Changes to an antibody Fv against an Rrf2 family regulator

The target is a bacterial transcriptional regulator of the Rrf2 family, possibly a single domain of it.

Target sequence: MKLITRNTDYAMRALCYIARQTKESVSAAEMVAALKIPRPFLRKILQILSGEGLLKSTKGQGGGFSLSSPKEKIFLTDLIRIFQSTIQLNECIFKKKICPNRSTCALKKEIDGIEQEVLGRLGRINIASLLKNGKAVSTRDKK

The site consists of helices, loops and a short piece of strand, and is rich in charged side chains. The binder is an antibody Fv.

Starting design: VH: DVQLQESGPSLVKPSQTLSLTCSVTGDSITRQWWSWIRKFPGNRLEYMGYVDAKGRAYYNPSLKSRISITRDTSKNQYYLDLNSVTTEDTATYYCANDSFDYWGQGTLVTVSA VL: DIVLTQSPATLSVTPGNSVSLSCRASQSVDDLLHWYQQKSHESPRLLIKYANKLESGIPSRFSGSGSGTDFTLSINSVETEDFGMYFCQQSEGRTATFGGGTKLEIK

Modelled complex:
Amino acid sequence: MKLITRNTDYAMRALCYIARQTKESVSAAEMVAALKIPRPFLRKILQILSGEGLLKSTKGQGGGFSLSSPKEKIFLTDLIRIFQSTIQLNECIFKKKICPNRSTCALKKEIDGIEQEVLGRLGRINIASLLKNGKAVSTRDKK
Amino acid sequence: DVQLQESGPSLVKPSQTLSLTCSVTGDSITRQWWSWIRKFPGNRLEYMGYVDAKGRAYYNPSLKSRISITRDTSKNQYYLDLNSVTTEDTATYYCANDSFDYWGQGTLVTVSA
Amino acid sequence: DIVLTQSPATLSVTPGNSVSLSCRASQSVDDLLHWYQQKSHESPRLLIKYANKLESGIPSRFSGSGSGTDFTLSINSVETEDFGMYFCQQSEGRTATFGGGTKLEIK
Repeated sequence: MKLITRNTDYAMRALCYIARQTKESVSAAEMVAALKIPRPFLRKILQILSGEGLLKSTKGQGGGFSLSSPKEKIFLTDLIRIFQSTIQLNECIFKKKICPNRSTCALKKEIDGIEQEVLGRLGRINIASLLKNGKAVSTRDKK
Repeated sequence: DVQLQESGPSLVKPSQTLSLTCSVTGDSITRQWWSWIRKFPGNRLEYMGYVDAKGRAYYNPSLKSRISITRDTSKNQYYLDLNSVTTEDTATYYCANDSFDYWGQGTLVTVSA
Repeated sequence: DIVLTQSPATLSVTPGNSVSLSCRASQSVDDLLHWYQQKSHESPRLLIKYANKLESGIPSRFSGSGSGTDFTLSINSVETEDFGMYFCQQSEGRTATFGGGTKLEIK
């Protein structure tokens, strides 16, 4: 079962990095160094995100990237759609060999319910929410 | 400078399909995500959905079975189709980018027999 | 669904006085709450992003505060051009939702 692929993970980490910065744009070289993502993969991911309207690039030496969409409008489920199409929780179980009549199988009903819960939770994850959780929420009230 | 303008009929009969066009100038519609929003006579605003930079759509679940948002990149336009309208769909319809930085002027659509 | 409740529905004020408009969310939206002004026959105009960040070109008499579930838009020394509708909008979820609006009118 694969919930998140490597490309989706790399895209998420790159977007979080860009969104965390206070400067206007972030170079690909900076992200390679900070995220330790192989440069060819990172360049391809950044180009895909730009083509999706999630990043914009700036010309010039070093080049840079900034968010084209607000961080709270960039959802994990968008990245899954862009890089891996769908979440496929049920393929292992709902093949014809496992359930002779899938439309009426009680097991399929239970698995569909689990899938809906997973999709619902994933649909609430965006760059903004990840930045908040990744900062180890300010639960340390005082030193 | 990005500009948006809605166009389409001002009057639609119940049970018909409401169809609107948003014409975008100043940027390619392939570079952003584009939305439809409507304002009802009581000033309630409702987000209807978007089309993304690749032409995929997202719809407000409350409208999912009736709504379609599409685009034509050669005309730099995107579209709203709302099926099976009733008088409760009477509203001013706005197009906007999905970050809501740029809005069209809005077009009033009345659904009446 | 995140419901935004704005109060009061209508607020009458004499120009020169200050006002505060309330927006309450049914669940936490952190700082992902934005304020818009809409005058008659115009499109909504973004005033404040992320609860308290004033948009470029918006007069400094506008300010925003709050986080989580309770948010306030303040207008210090209301001017005649400020009369109209004010909406809050949350961006925590994929489906944006708007408050019911507060009408600011001359007393």

Numbering is sequential along each chain. Binder residues are labelled heavy or light, and unlabelled residues are the target's. All structures and outcomes here are computed predictions, not measurements.

Candidate 1 changes A to Y at heavy position 53 and R to S at light 94. Heavy A53 rests against E52, while light R94 contacts F75, hydrogen bonds to T77 and forms a salt bridge with D78. The pair reduces predicted binding, and the starting design remains the current lead. No reliable pose emerges; crowding by the tyrosine or loss of the arginine's contacts could be responsible.

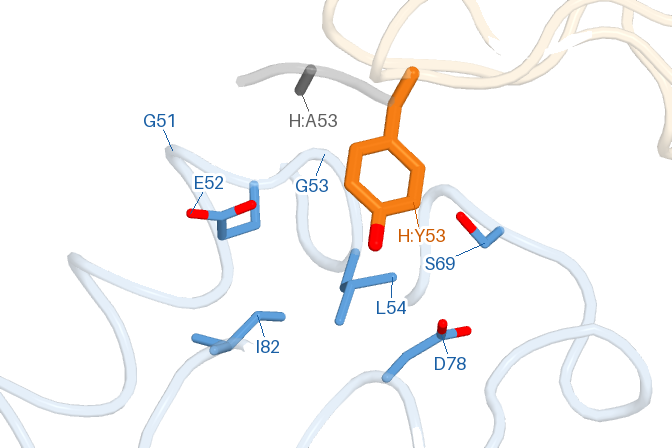
Heavy A53Y near E52 and L54, with the old side chain gray, the new one orange and target residues blue. Here and below, any dashes link polar atoms that lie close in one sampled model; the text goes by what most predictions agree on, which may be fewer bonds.

Candidate 2 changes R to N at heavy position 31, Q to Y at 32, R to Q at 56 and S to G at 99. Heavy R31 grazes G53 and S68, heavy Q32 has no steady partner, heavy R56 pairs with E52 but lies near the like-charged R81, and heavy S99 contacts P70. In predicted binding, the candidate has a large advantage and becomes the current lead. The pose shifts: heavy N31 makes a backbone hydrogen bond with S68, heavy Y32 lies against K56 and S68, heavy Q56 retains R81, and heavy T30 bonds to G53 backbone to backbone. A closer CDR-H1 fit may contribute, but no change is isolated.

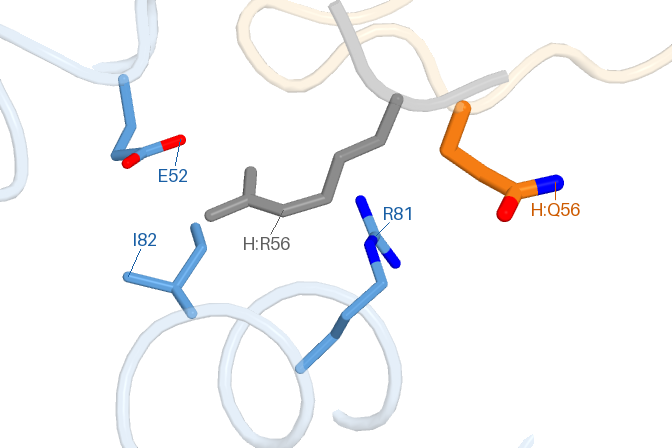
Heavy R56Q with E52, R81 and I82.

Candidate 3 changes D to Q at heavy position 52 and E to Q at light 92. Heavy D52 forms a salt bridge with R81 but sits near the acidic D78; light E92 has no stable contact. Predicted binding goes up, and both changes are carried forward. Heavy Q52 hydrogen bonds to D78 and R81, while light Q92 stays unengaged. An amide can donate and accept hydrogen bonds, so it plausibly serves both charges without repulsion.

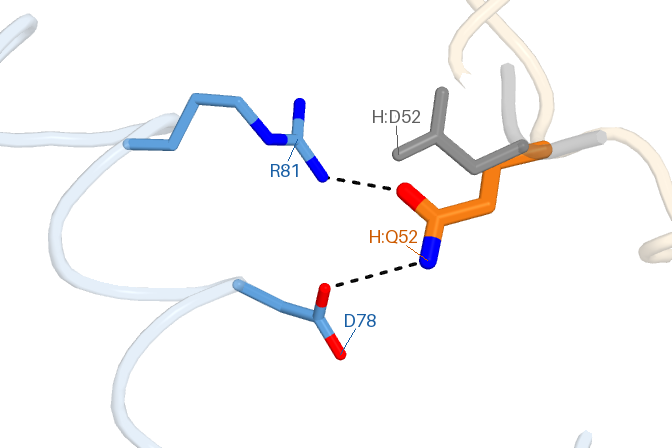
Heavy D52Q with D78 and R81.

Candidate 4 changes Q to R at heavy position 56, which touches R81, and E to Q at light 55, which has no steady partner. Binding is expected to be roughly preserved, and the current lead stays. Heavy R56 still contacts R81 despite their like charges, suggesting that this position tolerates either residue.

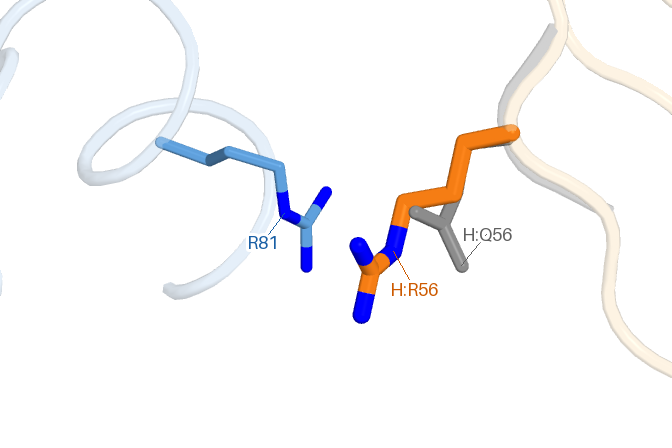
Heavy Q56R with R81.

Candidate 5 changes Q to E at heavy position 52, K to R at heavy 54, Y to F at heavy 58 and S to Q at light 91. Heavy Q52 bridges D78 and R81, heavy K54 brushes G51 and E52, heavy Y58 brushes D78, and light S91 hydrogen bonds to E72. The set sharply reduces predicted binding and is dropped. The pose is uncertain; returning an acid to the vicinity of D78 is one possible cause.

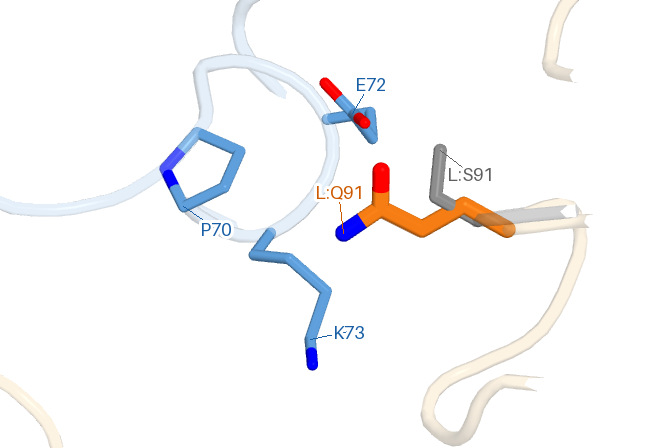
Light S91Q laid onto the earlier pose, with P70, E72 and K73.

Candidate 6 changes K to R at heavy position 54, which grazes G51 and E52, and R to M at light 94, which engages K73, F75, T77 and D78. The prediction strongly favors the current lead. The candidate has no dependable placement. Methionine is long but cannot form the salt bridge to D78, which may matter.

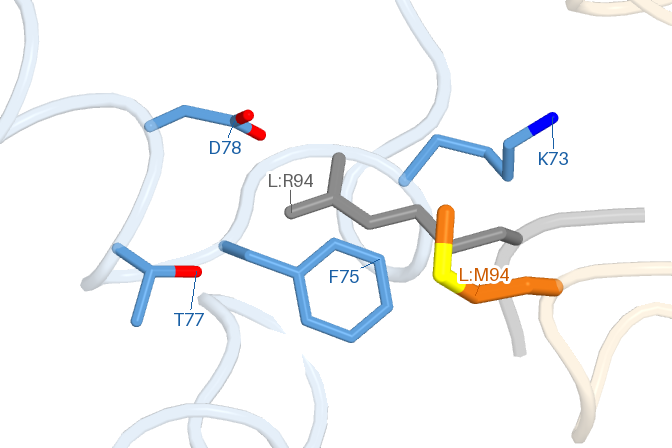
Light R94M laid onto the earlier pose, with K73, F75, T77 and D78.

Candidate 7 changes Y to F at heavy position 50, which lies against K73, and L to M at light 32, which lies against E72. Predicted binding is far below that of the current lead. No trustworthy pose results, and the earlier contacts do not explain so large an effect from conservative changes.

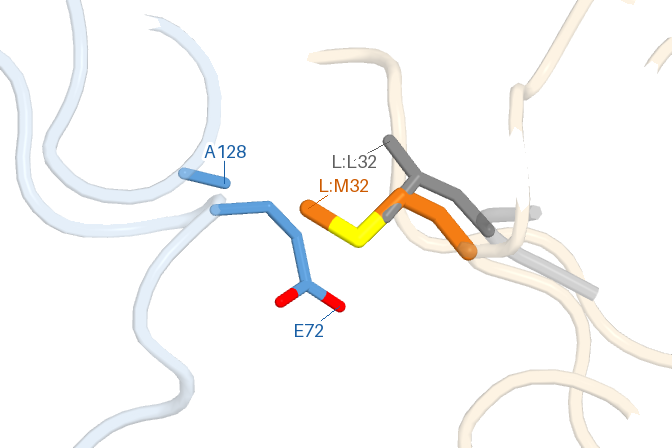
Light L32M laid onto the earlier pose, with E72 and A128.

Candidate 8 changes Y to E at heavy position 32, Q to D at heavy 52, G to S at heavy 99 and E to Q at light 55. Heavy Y32 engages K56 and S68, heavy Q52 bonds to D78 and R81, heavy G99 skims P70, and light E55 is unengaged. Binding is expected to be severely impaired, so the current lead stays. The pose is unresolved; losing the aromatic ring and placing an acid near D78 could both contribute.

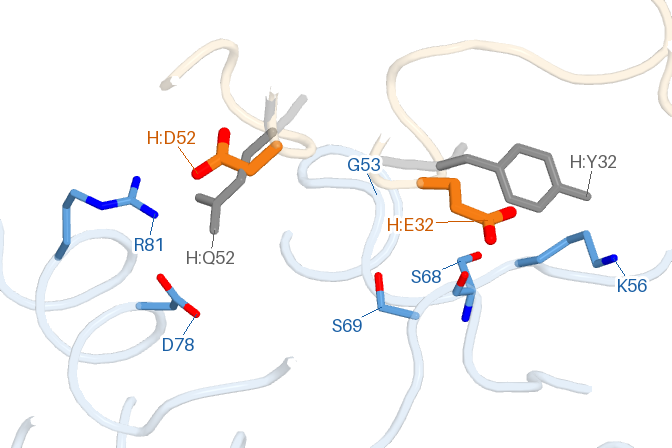
Heavy Y32E and Q52D laid onto the earlier pose, with K56, S68, D78 and R81.

Candidate 9 changes T to N at heavy position 30, Y to Q at 32, N to H at 97 and D to Y at 98. Heavy T30 bonds to the G53 backbone, heavy Y32 engages K56 and S68, heavy N97 grazes S68, and heavy D98 pairs with K73. The set lowers predicted binding and is not kept. Heavy Y98 lies against P70 and K73, but CDR-H1 loses its hydrogen bonds to G53, K56 and S68, a likely cost.

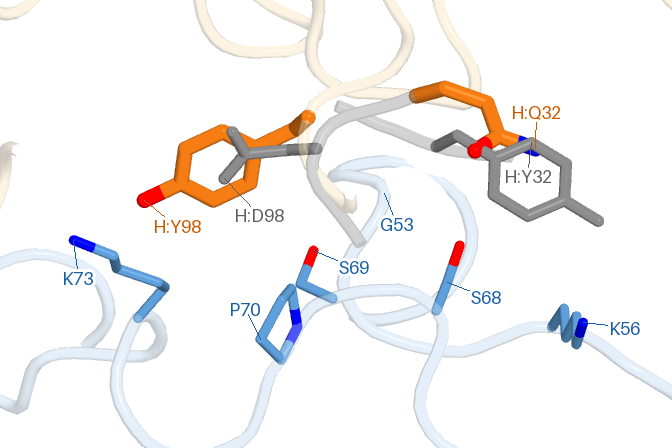
Heavy D98Y and Y32Q with G53, K56, S68, P70 and K73.

Candidate 10 changes T to H at heavy position 30, W to K at heavy 33, G to W at light 93 and R to D at light 94. Heavy T30 bonds to G53, heavy W33 bonds to the E52 backbone and covers G53, L54 and S69, light G93 skims K73 and F75, and light R94 pairs with D78. The current lead keeps a wide predicted advantage. The candidate cannot be placed reliably, perhaps because a broad aromatic contact is removed and an acid would face D78.

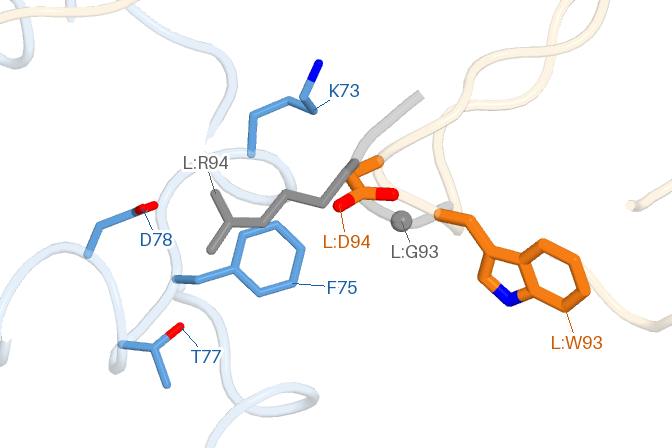
Light R94D and G93W laid onto the earlier pose, with K73, F75, T77 and D78.

Candidate 11 changes E to D at light position 55, which has no steady contact, and R to Y at light 94, which engages K73, F75, T77 and D78. Predicted binding is down sharply, and the current lead stays. No firm pose is found. As with serine, methionine and aspartate at light 94, the missing positive charge is a plausible cause.

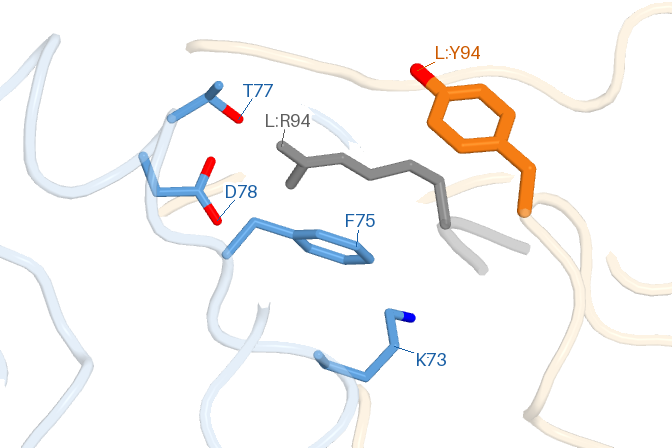
Light R94Y laid onto the earlier pose, with K73, F75, T77 and D78.

Candidate 12 changes Y to W at heavy position 32, which engages K56 and S68, and Y to K at light 50, which contacts K71 and hydrogen bonds to E72. Binding is expected to be greatly impaired, and neither change is kept. The pose is uncertain. Tryptophan lacks the hydroxyl and may be too bulky, while lysine could be repelled by K71.

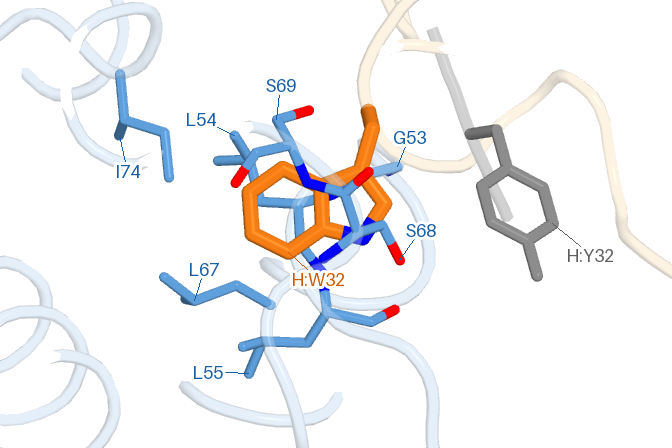
Heavy Y32W laid onto the earlier pose, with G53, L54, S68 and S69.

Candidate 13 changes T to R at heavy position 30, N to F at 31, Y to L at 32 and G to L at 99. The old residues hydrogen bond with G53, S68 and K56 and brush P70, respectively. The set greatly reduces predicted binding and is discarded. No reliable pose remains, possibly because greasy or bulky side chains disrupt the polar CDR-H1 fit.

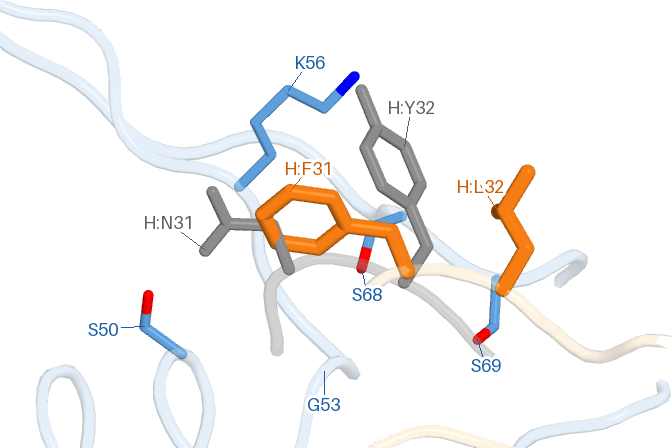
Heavy Y32L and N31F with G53, K56, S68 and S69.

Candidate 14 changes N to T at heavy position 31, Y to I at heavy 58, L to K at light 32 and Y to V at light 50. Heavy N31 bonds with S68, heavy Y58 grazes D78, light L32 touches E72, and light Y50 engages K71 and E72. The prediction favors the current lead by a large margin. The placement is doubtful; disturbing both light-chain contacts with E72 may contribute.

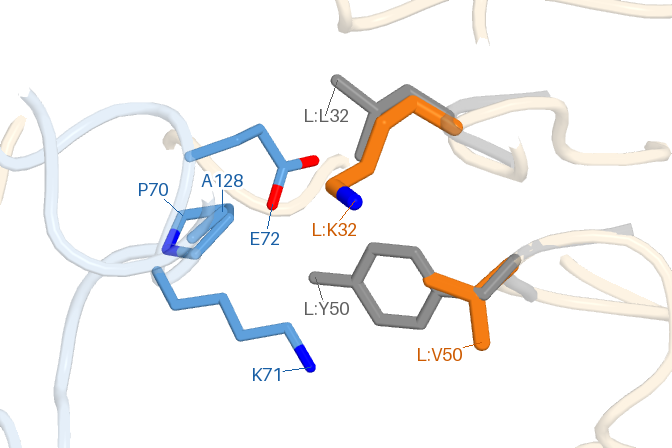
Light L32K and Y50V laid onto the earlier pose, with P70, K71, E72 and A128.

Candidate 15 changes T to S at heavy position 30, D to Y at heavy 98, G to P at heavy 99 and S to R at light 91. The old residues bond to G53, pair with K73, skim P70 and bond to E72, respectively. Predicted binding falls far below the current lead, which stays. Heavy Y98 and light R91 hydrogen bond with K73, and heavy P99 meets P70. These contacts apparently do not offset the lost bonds from CDR-H1 to G53 and S68 and from light 91 to E72.

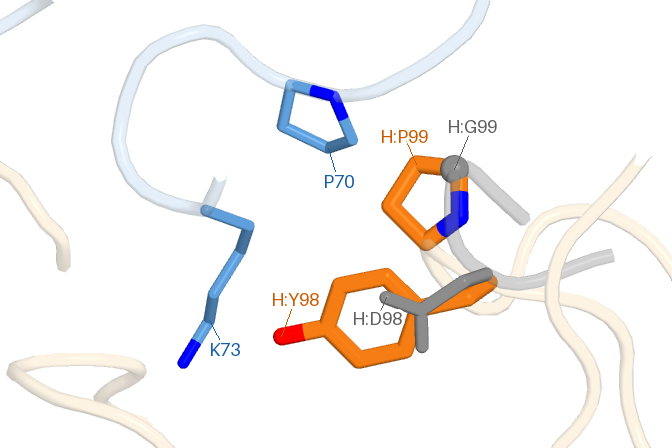
Heavy D98Y and G99P with P70 and K73.

Candidate 16 changes F to L at heavy position 100 and D to Y at 101, neither of which steadily touches the target. Binding is expected to be enhanced, and this becomes the current lead. Heavy Y101 only grazes S68, while heavy D98 trades its K73 salt bridge for a hydrogen bond to S69. The effect may be indirect, through the shape of CDR-H3.

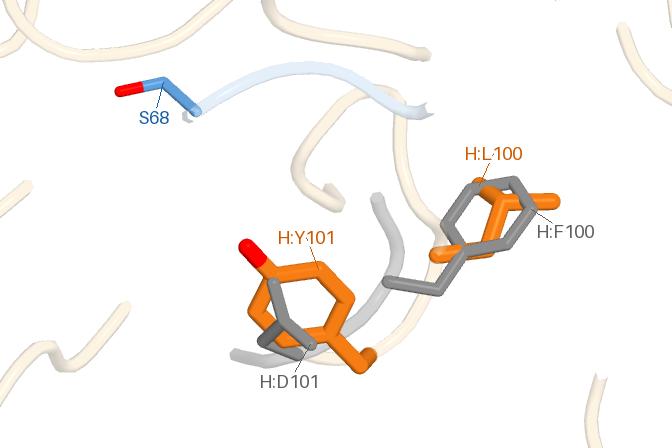
Heavy D101Y and F100L with S68.

Candidate 16 is the best design overall, combining its own changes with those of candidates 2 and 3. Its interface is modelled with confidence, and its predicted binding is far better than that of the starting design.

Final design: VH: DVQLQESGPSLVKPSQTLSLTCSVTGDSITNYWWSWIRKFPGNRLEYMGYVQAKGQAYYNPSLKSRISITRDTSKNQYYLDLNSVTTEDTATYYCANDGLYYWGQGTLVTVSA VL: DIVLTQSPATLSVTPGNSVSLSCRASQSVDDLLHWYQQKSHESPRLLIKYANKLESGIPSRFSGSGSGTDFTLSINSVETEDFGMYFCQQSQGRTATFGGGTKLEIK

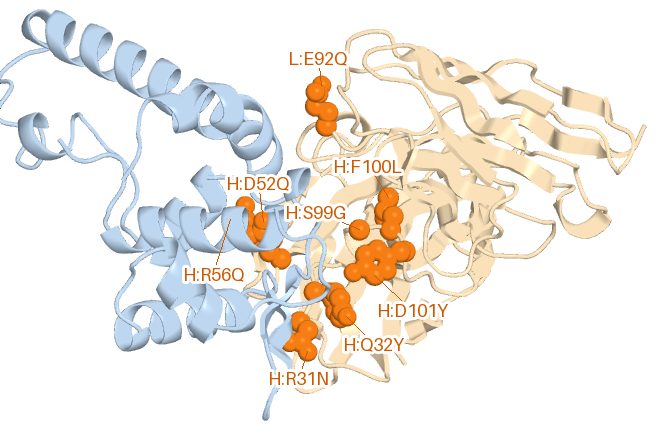
The final complex, with the target pale blue, the binder pale orange and side chains that differ from the start as orange spheres.

Because changes always come in groups, the preferences at individual positions are inferences. The predictions favor a close CDR-H1 fit: heavy T30 and N31 making backbone hydrogen bonds with G53 and S68, tyrosine at heavy 32 reaching K56, and tryptophan at heavy 33 covering G53, L54 and S69. They favor a neutral amide at heavy 52 between D78 and R81, and arginine at light 94 for F75, T77 and D78. E72 appears best served by the hydroxyls of light Y50 and S91, with light L32 alongside. Heavy 56 accepts glutamine or arginine, and CDR-H3 does best with heavy D98, G99, L100 and Y101. The predictions disfavor acids facing D78, replacing light R94 or heavy Y32, and gaining CDR-H3 contacts at the expense of the CDR-H1 hydrogen bonds.